Student: The target is a polymerase beta nucleotidyltransferase domain-containing protein from an unclassified Fibrobacter.

Target sequence: MINIPEKLQQQIVQFAKKCELSRVVLFGSRARGTNRDRSDVDLAVFGKNVSDFQYMLEDEADSLLSFDVIDMGTVVSQKLKQNIEREGECLYAEV

Starting antibody Fv, numbered sequentially along each chain: VH: QVQLVQSGAEVKKPGASVKVSCKAFGYTFTKYQMHWVRQAPGQGLEWVGWIWPKNGDTNYAQKFQGRVTMTRDTSISTAYMELSRLRSDDTAVYYCARSLGVYGALAIWGQGTMVTVSS VL: DIQMTQSPSSVSASVGDRVTIACRASESIINFLNWYQQRPGKAPQLLIYAADTLESGVPSRFSGSGSGTDFTLTINSLQPEDFATYYCQQNYKAPLTFGGGTKLEIK

Co-folded model of the target and the binder:
């Protein structure tokens, strides 16, 4: 389930392309469909320019929601990897 | 049980086309990319491309652009790869493979379809 | 395209041995490196993704390490079922590319 506003989803994809990311995955309550209106947008992100992507989300996204961005190119616990794999919904994939 | 079942072996002449099917079982077909990978006899693995079953978007390796078409029928959870203008060096086993949803690694593979191109 | 170079191309080893297989990418792929095992006449099977994460059901004698351009698959205490061909593969950029393979043979 992709439980985020369509305009925001389009912006996330645009930012991902500009930052040349490989993949962006929504996880957490908004992927499970159990989110509240103010729940964070949890994103697992793959690629080189994750810091730029995070900056664009914080500065340019047309949303008051908070973003929790996990750079999957860093050390991530096995449990977190498994949870994201179980519940994740891919928003963008070049690969 | 998650599995991918491919259509049977094909023998073709140069210049013909082949269409290989890959039927998915045991998971939500539209949630994951489906990749196609080929392996010539005695050789390594070569990526052909992927399709998103959800919307039909594709990404092809440039080597196959213009000759490959990937499609799907979501009503029967089946992906297809069609390769046209076949040459003898297209002789290979063609695999479909489903990605992991997050990391994109190829976790589930079909049994392979041998395509032989000979005059 | 990102070229993946495996070494060695083949290795002979005995049951119980430790075997190390190397994979090098032509440019940094961070940790977007996967390992597959292919037994003769069978489809490949995913062993490791994200350089070091074992796929479900894969024995703990398999391990992966590395980041950037240099990666290693290690098999501790080789078992009879481990004699197969091993492929690394990057999924950092399209086109996805595989190494040339390493054939592991019984000595």
């Amino acid at each position: 389930m992709i439980n985020i506003p369509e305009k925001l989803q389009q912006q996330i994809v645009q930012f991902a392309k500009k930052c040349e990311l490989s993949r962006v995955v929504l996880f957490g309550s908004r992927a499970r469909g159990t989110n509240r209106d103010r729940s964070d947008v949890d994103l697992a992100v793959f690629g080189k320019n994750v810091s730029d992507f995070q900056y664009m989300l914080e500065d340019e996204a047309d949303s008051l929601l908070s973003f929790d961005v996990i750079d999957m190119g860093t050390v991530v616990s096995q449990k977190l990897k498994q949870n994201i794999e179980r519940e994740g919904e891919c928003l963008y994939a070049e690969v | 049980q998650v599995q991918l079942v491919q259509s049977g072996a094909e023998v073709k002449k140069p210049g013909a086309s082949v269409k290989v099917s890959c039927k998915a079982f045991g998971y939500t077909f539209t949630k994951y990319q489906m990749h196609w990978v080929r392996q010539a006899p005695g050789q390594g693995l070569e990526w052909v491309g992927w399709i998103w079953p959800k919307n039909g978007d594709t990404n092809y390796a440039q080597k196959f652009q213009g000759r490959v078409t990937m499609t799907r029928d979501t009503s029967i959870s089946t992906a297809y790869m069609e390769l046209s203008r076949l040459r003898s060096d297209d002789t290979a086993v063609y695999y479909c493979a489903r990605s992991l949803g997050v990391y994109g690694a190829l976790a589930i593979w079909g049994q392979g379809t041998m395509v032989t191109v000979s005059s | 395209d990102i070229q993946m170079t495996q070494s060695p191309s083949s290795v002979s080893a005995s049951v119980g041995d430790r075997v190390t297989i190397a994979c090098r990418a032509s440019e940094s792929i961070i940790n977007f490196l996967n390992w597959y095992q292919q037994r003769p006449g069978k489809a490949p099977q995913l062993l490791i993704y994200a350089a070091d994460t074992l796929e479900s059901g894969v024995p703990s004698r398999f391990s992966g390490s590395g980041s950037g351009t240099d990666f290693t698959l290690t098999i501790n205490s080789l078992q009879p079922e481990d004699f197969a061909t091993y492929y690394c593969q990057q999924n950092y950029k399209a086109p996805l590319t595989f190494g040339g393979g390493t054939k592991l043979e019984i000595k």

Tutor: Every structure and effect on binding here is computed rather than measured, resting on how a structure prediction model rates the interface.

Student: What does VH Lys54Val + VL Tyr92Leu + VL Lys93Arg do?

Tutor: This mutant is far superior by the score and becomes the reference, the design that mutants are built on and compared with. VL Leu92 keeps the tyrosine's contacts with target Ser22 and Gly47 and adds packing against target Lys48. That lysine also gains a salt bridge to VL Glu27 and a backbone hydrogen bond from VL Ser28, which may outweigh having the positive VL Arg93 nearby. VH Val54 loses a marginal contact with target Cys90.

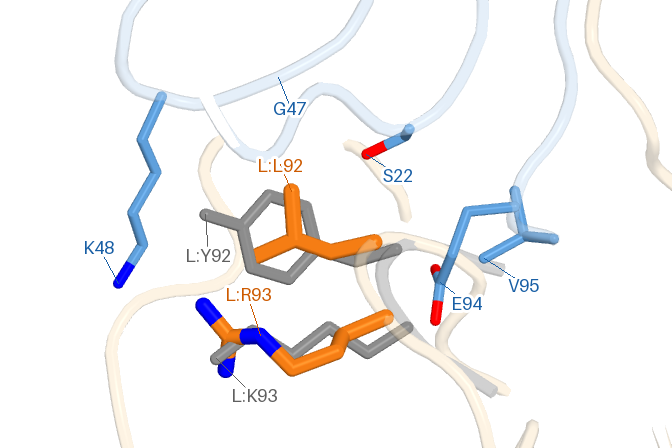
VL Tyr92Leu + VL Lys93Arg, with old side chains gray, new ones orange, and target Ser22, Gly47, Lys48, Glu94 and Val95 blue. Dashes in these pictures mark polar contacts in a single prediction; some don't hold up in repeat predictions, and the text doesn't count them.

Student: How about VH Tyr103Asn + VL Asn91Met?

Tutor: It is much less likely to bind, by the model. VH Tyr103 rests against target Phe46, Met72 and Lys81, while VL Asn91 only grazes the target. The mutant cannot be placed reliably, so its contacts offer no explanation.

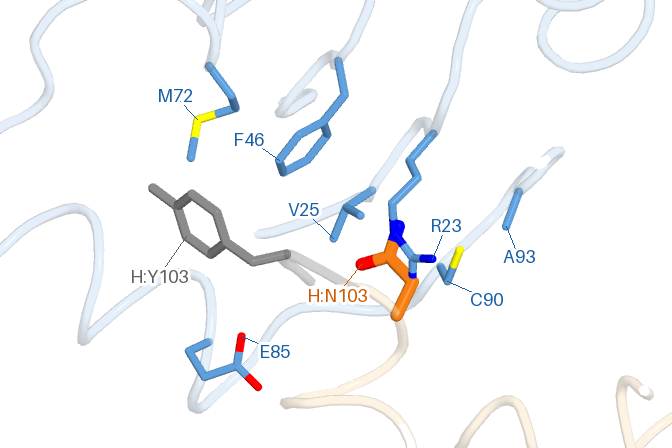
VH Tyr103Asn overlaid on the reference pose, with target Phe46, Met72 and Glu85.

Student: And VH Tyr103Phe + VL Arg93Asp?

Tutor: By the score, it is far inferior. VH Phe103, lacking the hydroxyl, still meets target Phe46 and Met72 but trades Lys81 for Ile84 and Glu85. VL Asp93 finds no lasting partner. The antibody shifts and loses hydrogen bonds to target Arg23 and Lys48, a plausible cost.

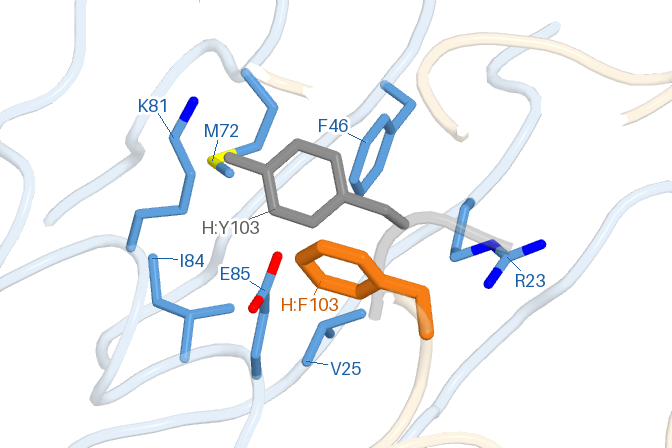
VH Tyr103Phe with target Phe46, Met72, Lys81, Ile84 and Glu85.

Student: What happens with VL Ser28Arg + VL Leu92Lys?

Tutor: The model makes binding much less likely. VL Lys92 forms a salt bridge with target Glu94 but gives up Ser22, Gly47 and Lys48, and VL Arg28 loses the backbone bond to that same lysine. The pose moves, and the new charge pair apparently cannot compensate.

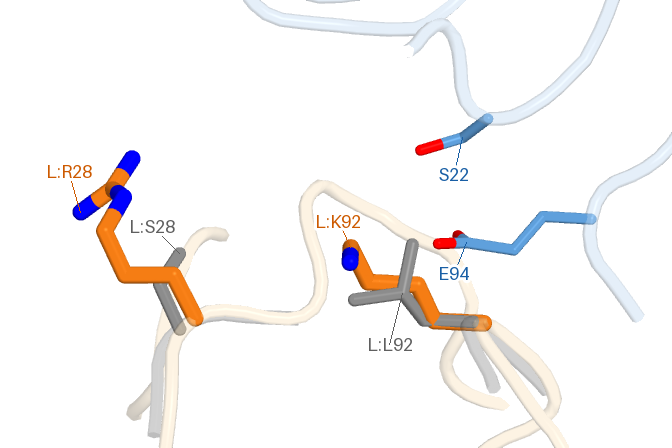
VL Leu92Lys + VL Ser28Arg with target Ser22 and Glu94, the old binder overlaid on the new pose.

Student: What about VH Ser99Asn + VH Tyr103Trp?

Tutor: It is about level by the score, so the reference stays. VH Trp103 preserves the tyrosine's packing and adds a hydrogen bond to target Glu85, while VH Asn99 brushes target Arg23. However, VH Gly101 loses its bond to target Glu85 and VL Phe32 leaves target Met72, so gains and losses may cancel.

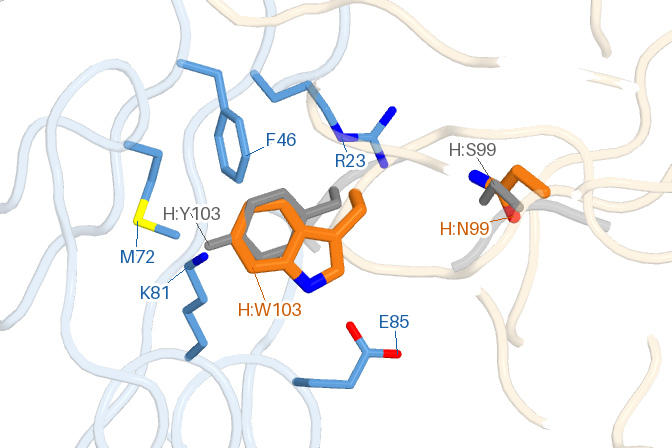
VH Tyr103Trp + VH Ser99Asn with target Arg23, Phe46, Met72, Lys81 and Glu85.

Student: And VH Lys31Glu + VH Leu100Ile + VL Ser28Thr?

Tutor: That mutant is far inferior by the score. In the reference, VH Leu100 lies against target Glu85, VL Ser28 bonds to target Lys48, and VH Lys31 skims target Arg86, Gly88 and Glu89. The model finds no dependable arrangement for the mutant, leaving the cause open.

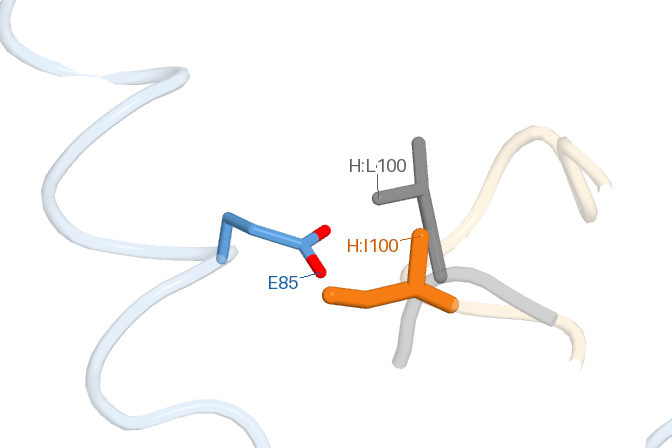
VH Leu100Ile overlaid on the reference pose, with target Glu85.

Student: How does VH Val54Lys + VH Tyr103Ser fare?

Tutor: It is more likely to bind, by the model, and becomes the reference. The restored VH Lys54 hydrogen-bonds to the backbone of target Cys90. Little VH Ser103 surrenders the ring's packing, and VH Val102 exchanges target Arg23, Val25 and Phe46 for Lys81. The ring is thus dispensable here, though neither mutation can be credited alone.

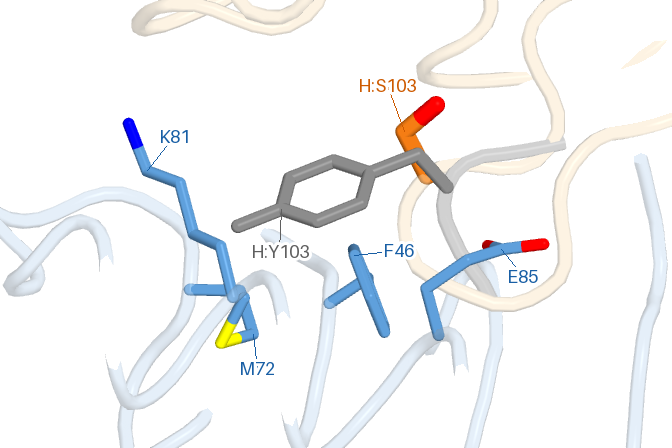
VH Tyr103Ser with target Phe46, Met72, Lys81 and Glu85.

Student: What of VH Leu100Glu + VL Asn91Tyr?

Tutor: The score puts it far below the reference. Where VH Leu100 packed against target Glu85, a negative charge now sits beside that acid, suggesting repulsion. VL Tyr91 makes only glancing contacts, and VH Trp50 loses target Val95.

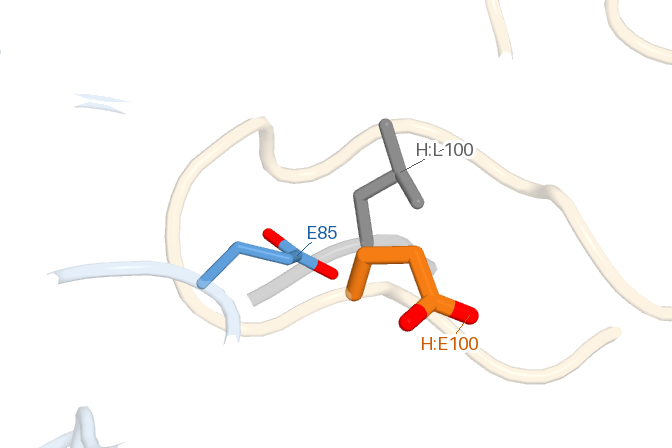
VH Leu100Glu with target Glu85.

Student: And VH Val102Phe + VL Ser28Trp + VL Ile30Ser?

Tutor: By the model, it is far less likely to bind. VH Phe102 keeps the valine's contacts and adds target Phe46 and Met72. But VL Trp28 replaces a hydrogen bond to target Lys48 with packing, and VL Ser30 loses most of the isoleucine's contact with target Lys48 and Gly73. Those losses may outweigh the added ring.

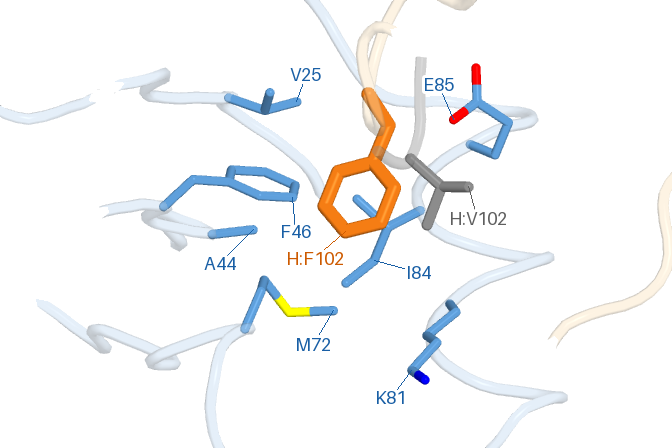
VH Val102Phe with target Phe46, Met72, Lys81, Ile84 and Glu85.

Student: What does VH Gly101Ser + VL Ile30Leu + VL Tyr49His give?

Tutor: An inferior mutant, by the score. VH Ser101 retains the backbone bonds to target Arg23 and Glu85 and adds packing on the latter. Meanwhile, the differently branched VL Leu30 misses target Gly73, and framework VL His49 drops a faint contact with target Lys81, so the cost may lie in VL.

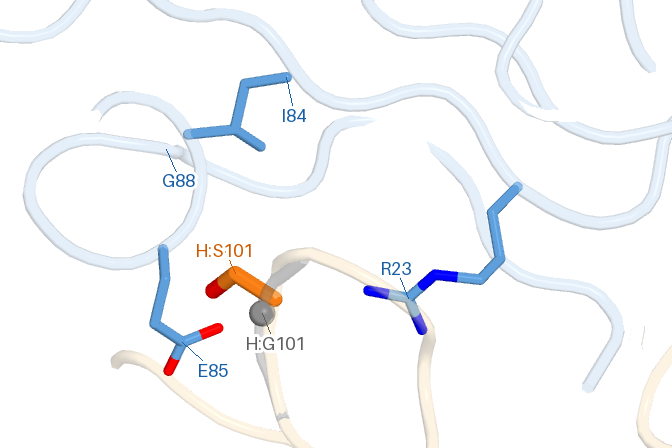
VH Gly101Ser with target Arg23, Ile84, Glu85 and Gly88.

Student: How about VH Leu100Ser + VH Gly101Leu?

Tutor: This pair is superior by the score and is carried forward as the reference. The leucine effectively moves one step along CDR-H3. VH Leu101 covers target Glu85 and Gly88 and keeps the backbone bond to Glu85, while VH Ser100 takes over the one to target Arg23. VH Gln33 and VH Trp50 also reach target Ala93. Broader packing with those bonds preserved probably helps.

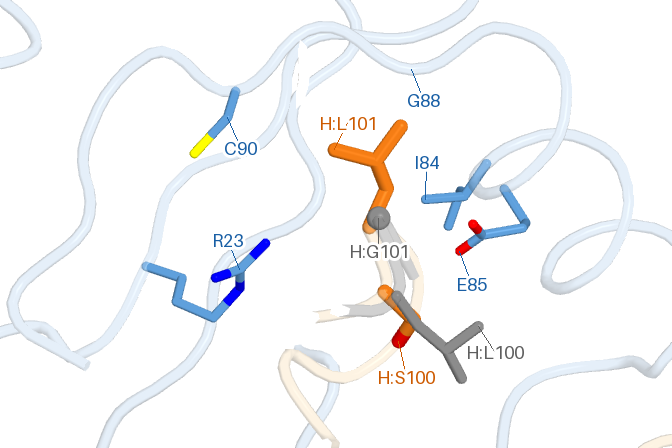
VH Gly101Leu + VH Leu100Ser with target Arg23, Glu85 and Gly88.

Student: And VH Arg98His + VH Val102Ile?

Tutor: Binding is less likely, by the model. VH Ile102 makes the same contacts as valine, but the shorter, mostly neutral VH His98 loses the salt bridge to target Glu85. VL Asn31 and VL Phe32 also release target Met72. New hydrogen bonds from VH Lys31 and VH Tyr32 seem insufficient in return.

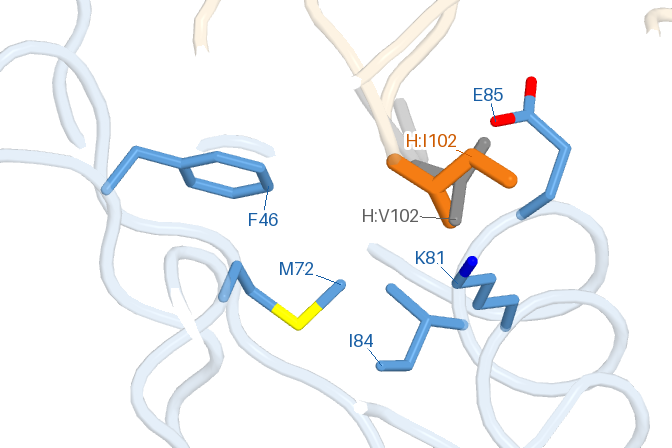
VH Val102Ile with target Met72, Lys81, Ile84 and Glu85.

Student: What happens with VH Leu101His + VL Asn91Val?

Tutor: It comes out inferior by the score. VH His101 adds contact with target Val25 and a hydrogen bond to the backbone of target Gly88, while VL Val91 stays peripheral. VH Ser100 loses its bond to target Arg23 and VH Gln33 its packing on target Ala93, which may matter more.

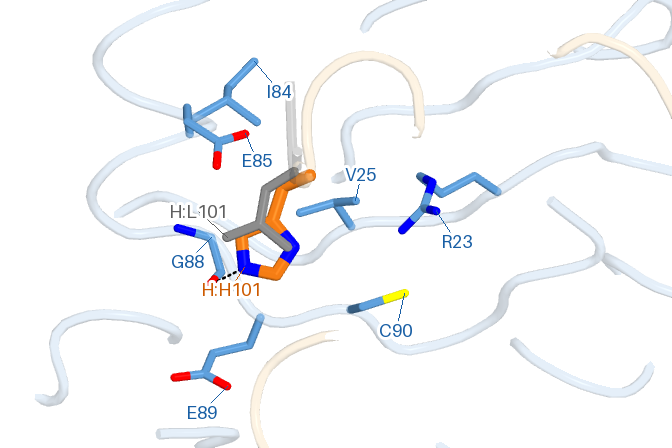
VH Leu101His with target Arg23, Val25, Glu85 and Gly88.

Student: What about VH Gln33Trp + VH Ser100Lys + VH Ser103Glu?

Tutor: The model rates it much less likely to bind. VH Trp33 and VH Lys100 both forfeit hydrogen bonds to target Arg23. VH Glu103 brings a negative charge near target Glu85, whose salt bridge with VH Arg98 disappears. Any of these could contribute.

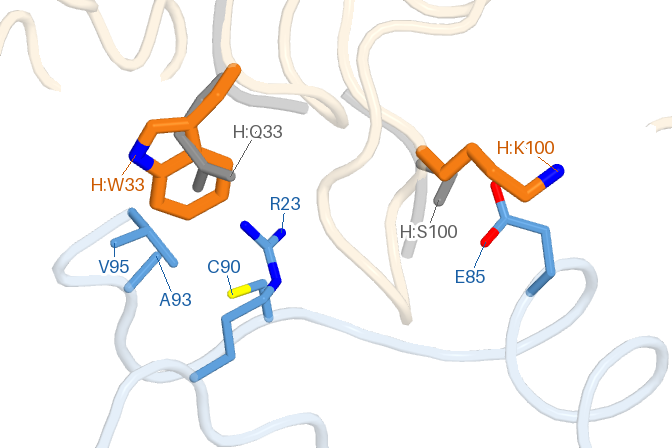
VH Gln33Trp + VH Ser100Lys with target Arg23, Glu85, Cys90 and Ala93.

Student: And VH Gly104Trp + VL Asn31Leu?

Tutor: It is far inferior by the score. Where glycine hardly reached target Arg23, VH Trp104 lies across target Arg23, Cys90, Ala93 and Val95. Its bulk may displace neighbours, since VH Gln33 loses both Arg23 and Ala93. VL Leu31, lacking an amide side chain, loses the hydrogen bond to the backbone of target Met72.

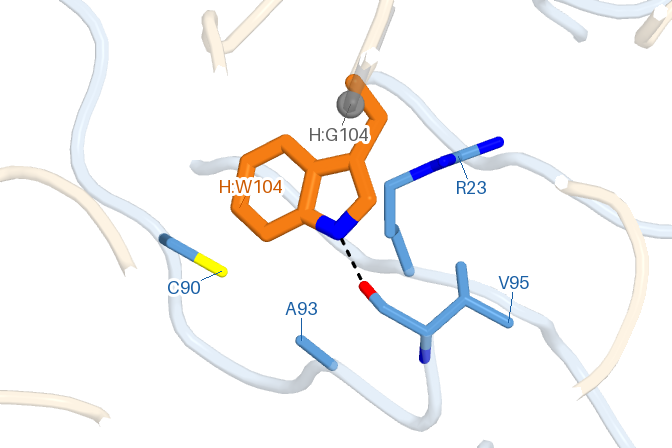
VH Gly104Trp with target Arg23, Cys90, Ala93 and Val95.

Student: Which design is best overall?

Tutor: The one carrying VH Leu100Ser + VH Gly101Leu + VH Tyr103Ser + VL Tyr92Leu + VL Lys93Arg, with VH Lys54 restored. It is far superior to the start by the score, and its interface is confidently predicted.

Its sequence: VH: QVQLVQSGAEVKKPGASVKVSCKAFGYTFTKYQMHWVRQAPGQGLEWVGWIWPKNGDTNYAQKFQGRVTMTRDTSISTAYMELSRLRSDDTAVYYCARSSLVSGALAIWGQGTMVTVSS VL: DIQMTQSPSSVSASVGDRVTIACRASESIINFLNWYQQRPGKAPQLLIYAADTLESGVPSRFSGSGSGTDFTLTINSLQPEDFATYYCQQNLRAPLTFGGGTKLEIK

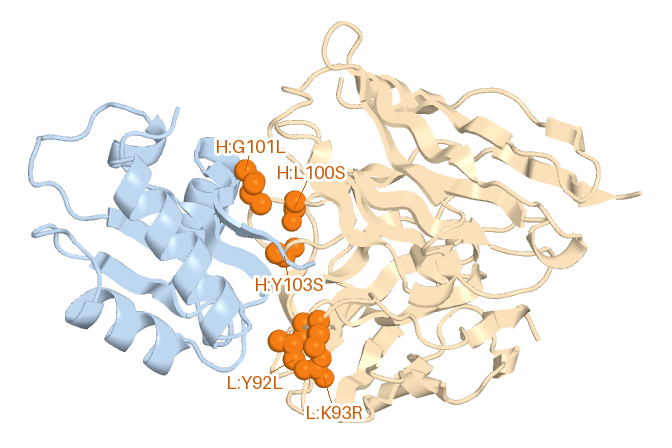
The whole final complex, with the target pale blue, the binder pale orange and side chains that differ from the start as orange spheres.

Student: So what does this target want from a binder?

Tutor: The mutations come in groups, so individual preferences are inferences. Around the target helix bearing Lys81, Ile84 and Glu85, the predictions favor aliphatic VH Leu101 and Val102, positive VH Arg98, and small residues at VH 100 and 104. VH 103 accommodates serine or a ring, depending on context. Target Arg23 takes hydrogen bonds from VH Gln33 and the VH Ser100 backbone, while aromatic VH Trp50 and Trp52 cover target Cys90 through Val95.

Across target Phe46 to Lys48, Met72 and Gly73, they favor hydrophobic VL Ile30, Phe32 and Leu92, with hydrogen bonds from VL Ser28 and Asn31. They disfavor acids near target Glu85, and added bulk or charge that gains new contacts at the expense of existing bonds to target Arg23, Lys48 and Met72.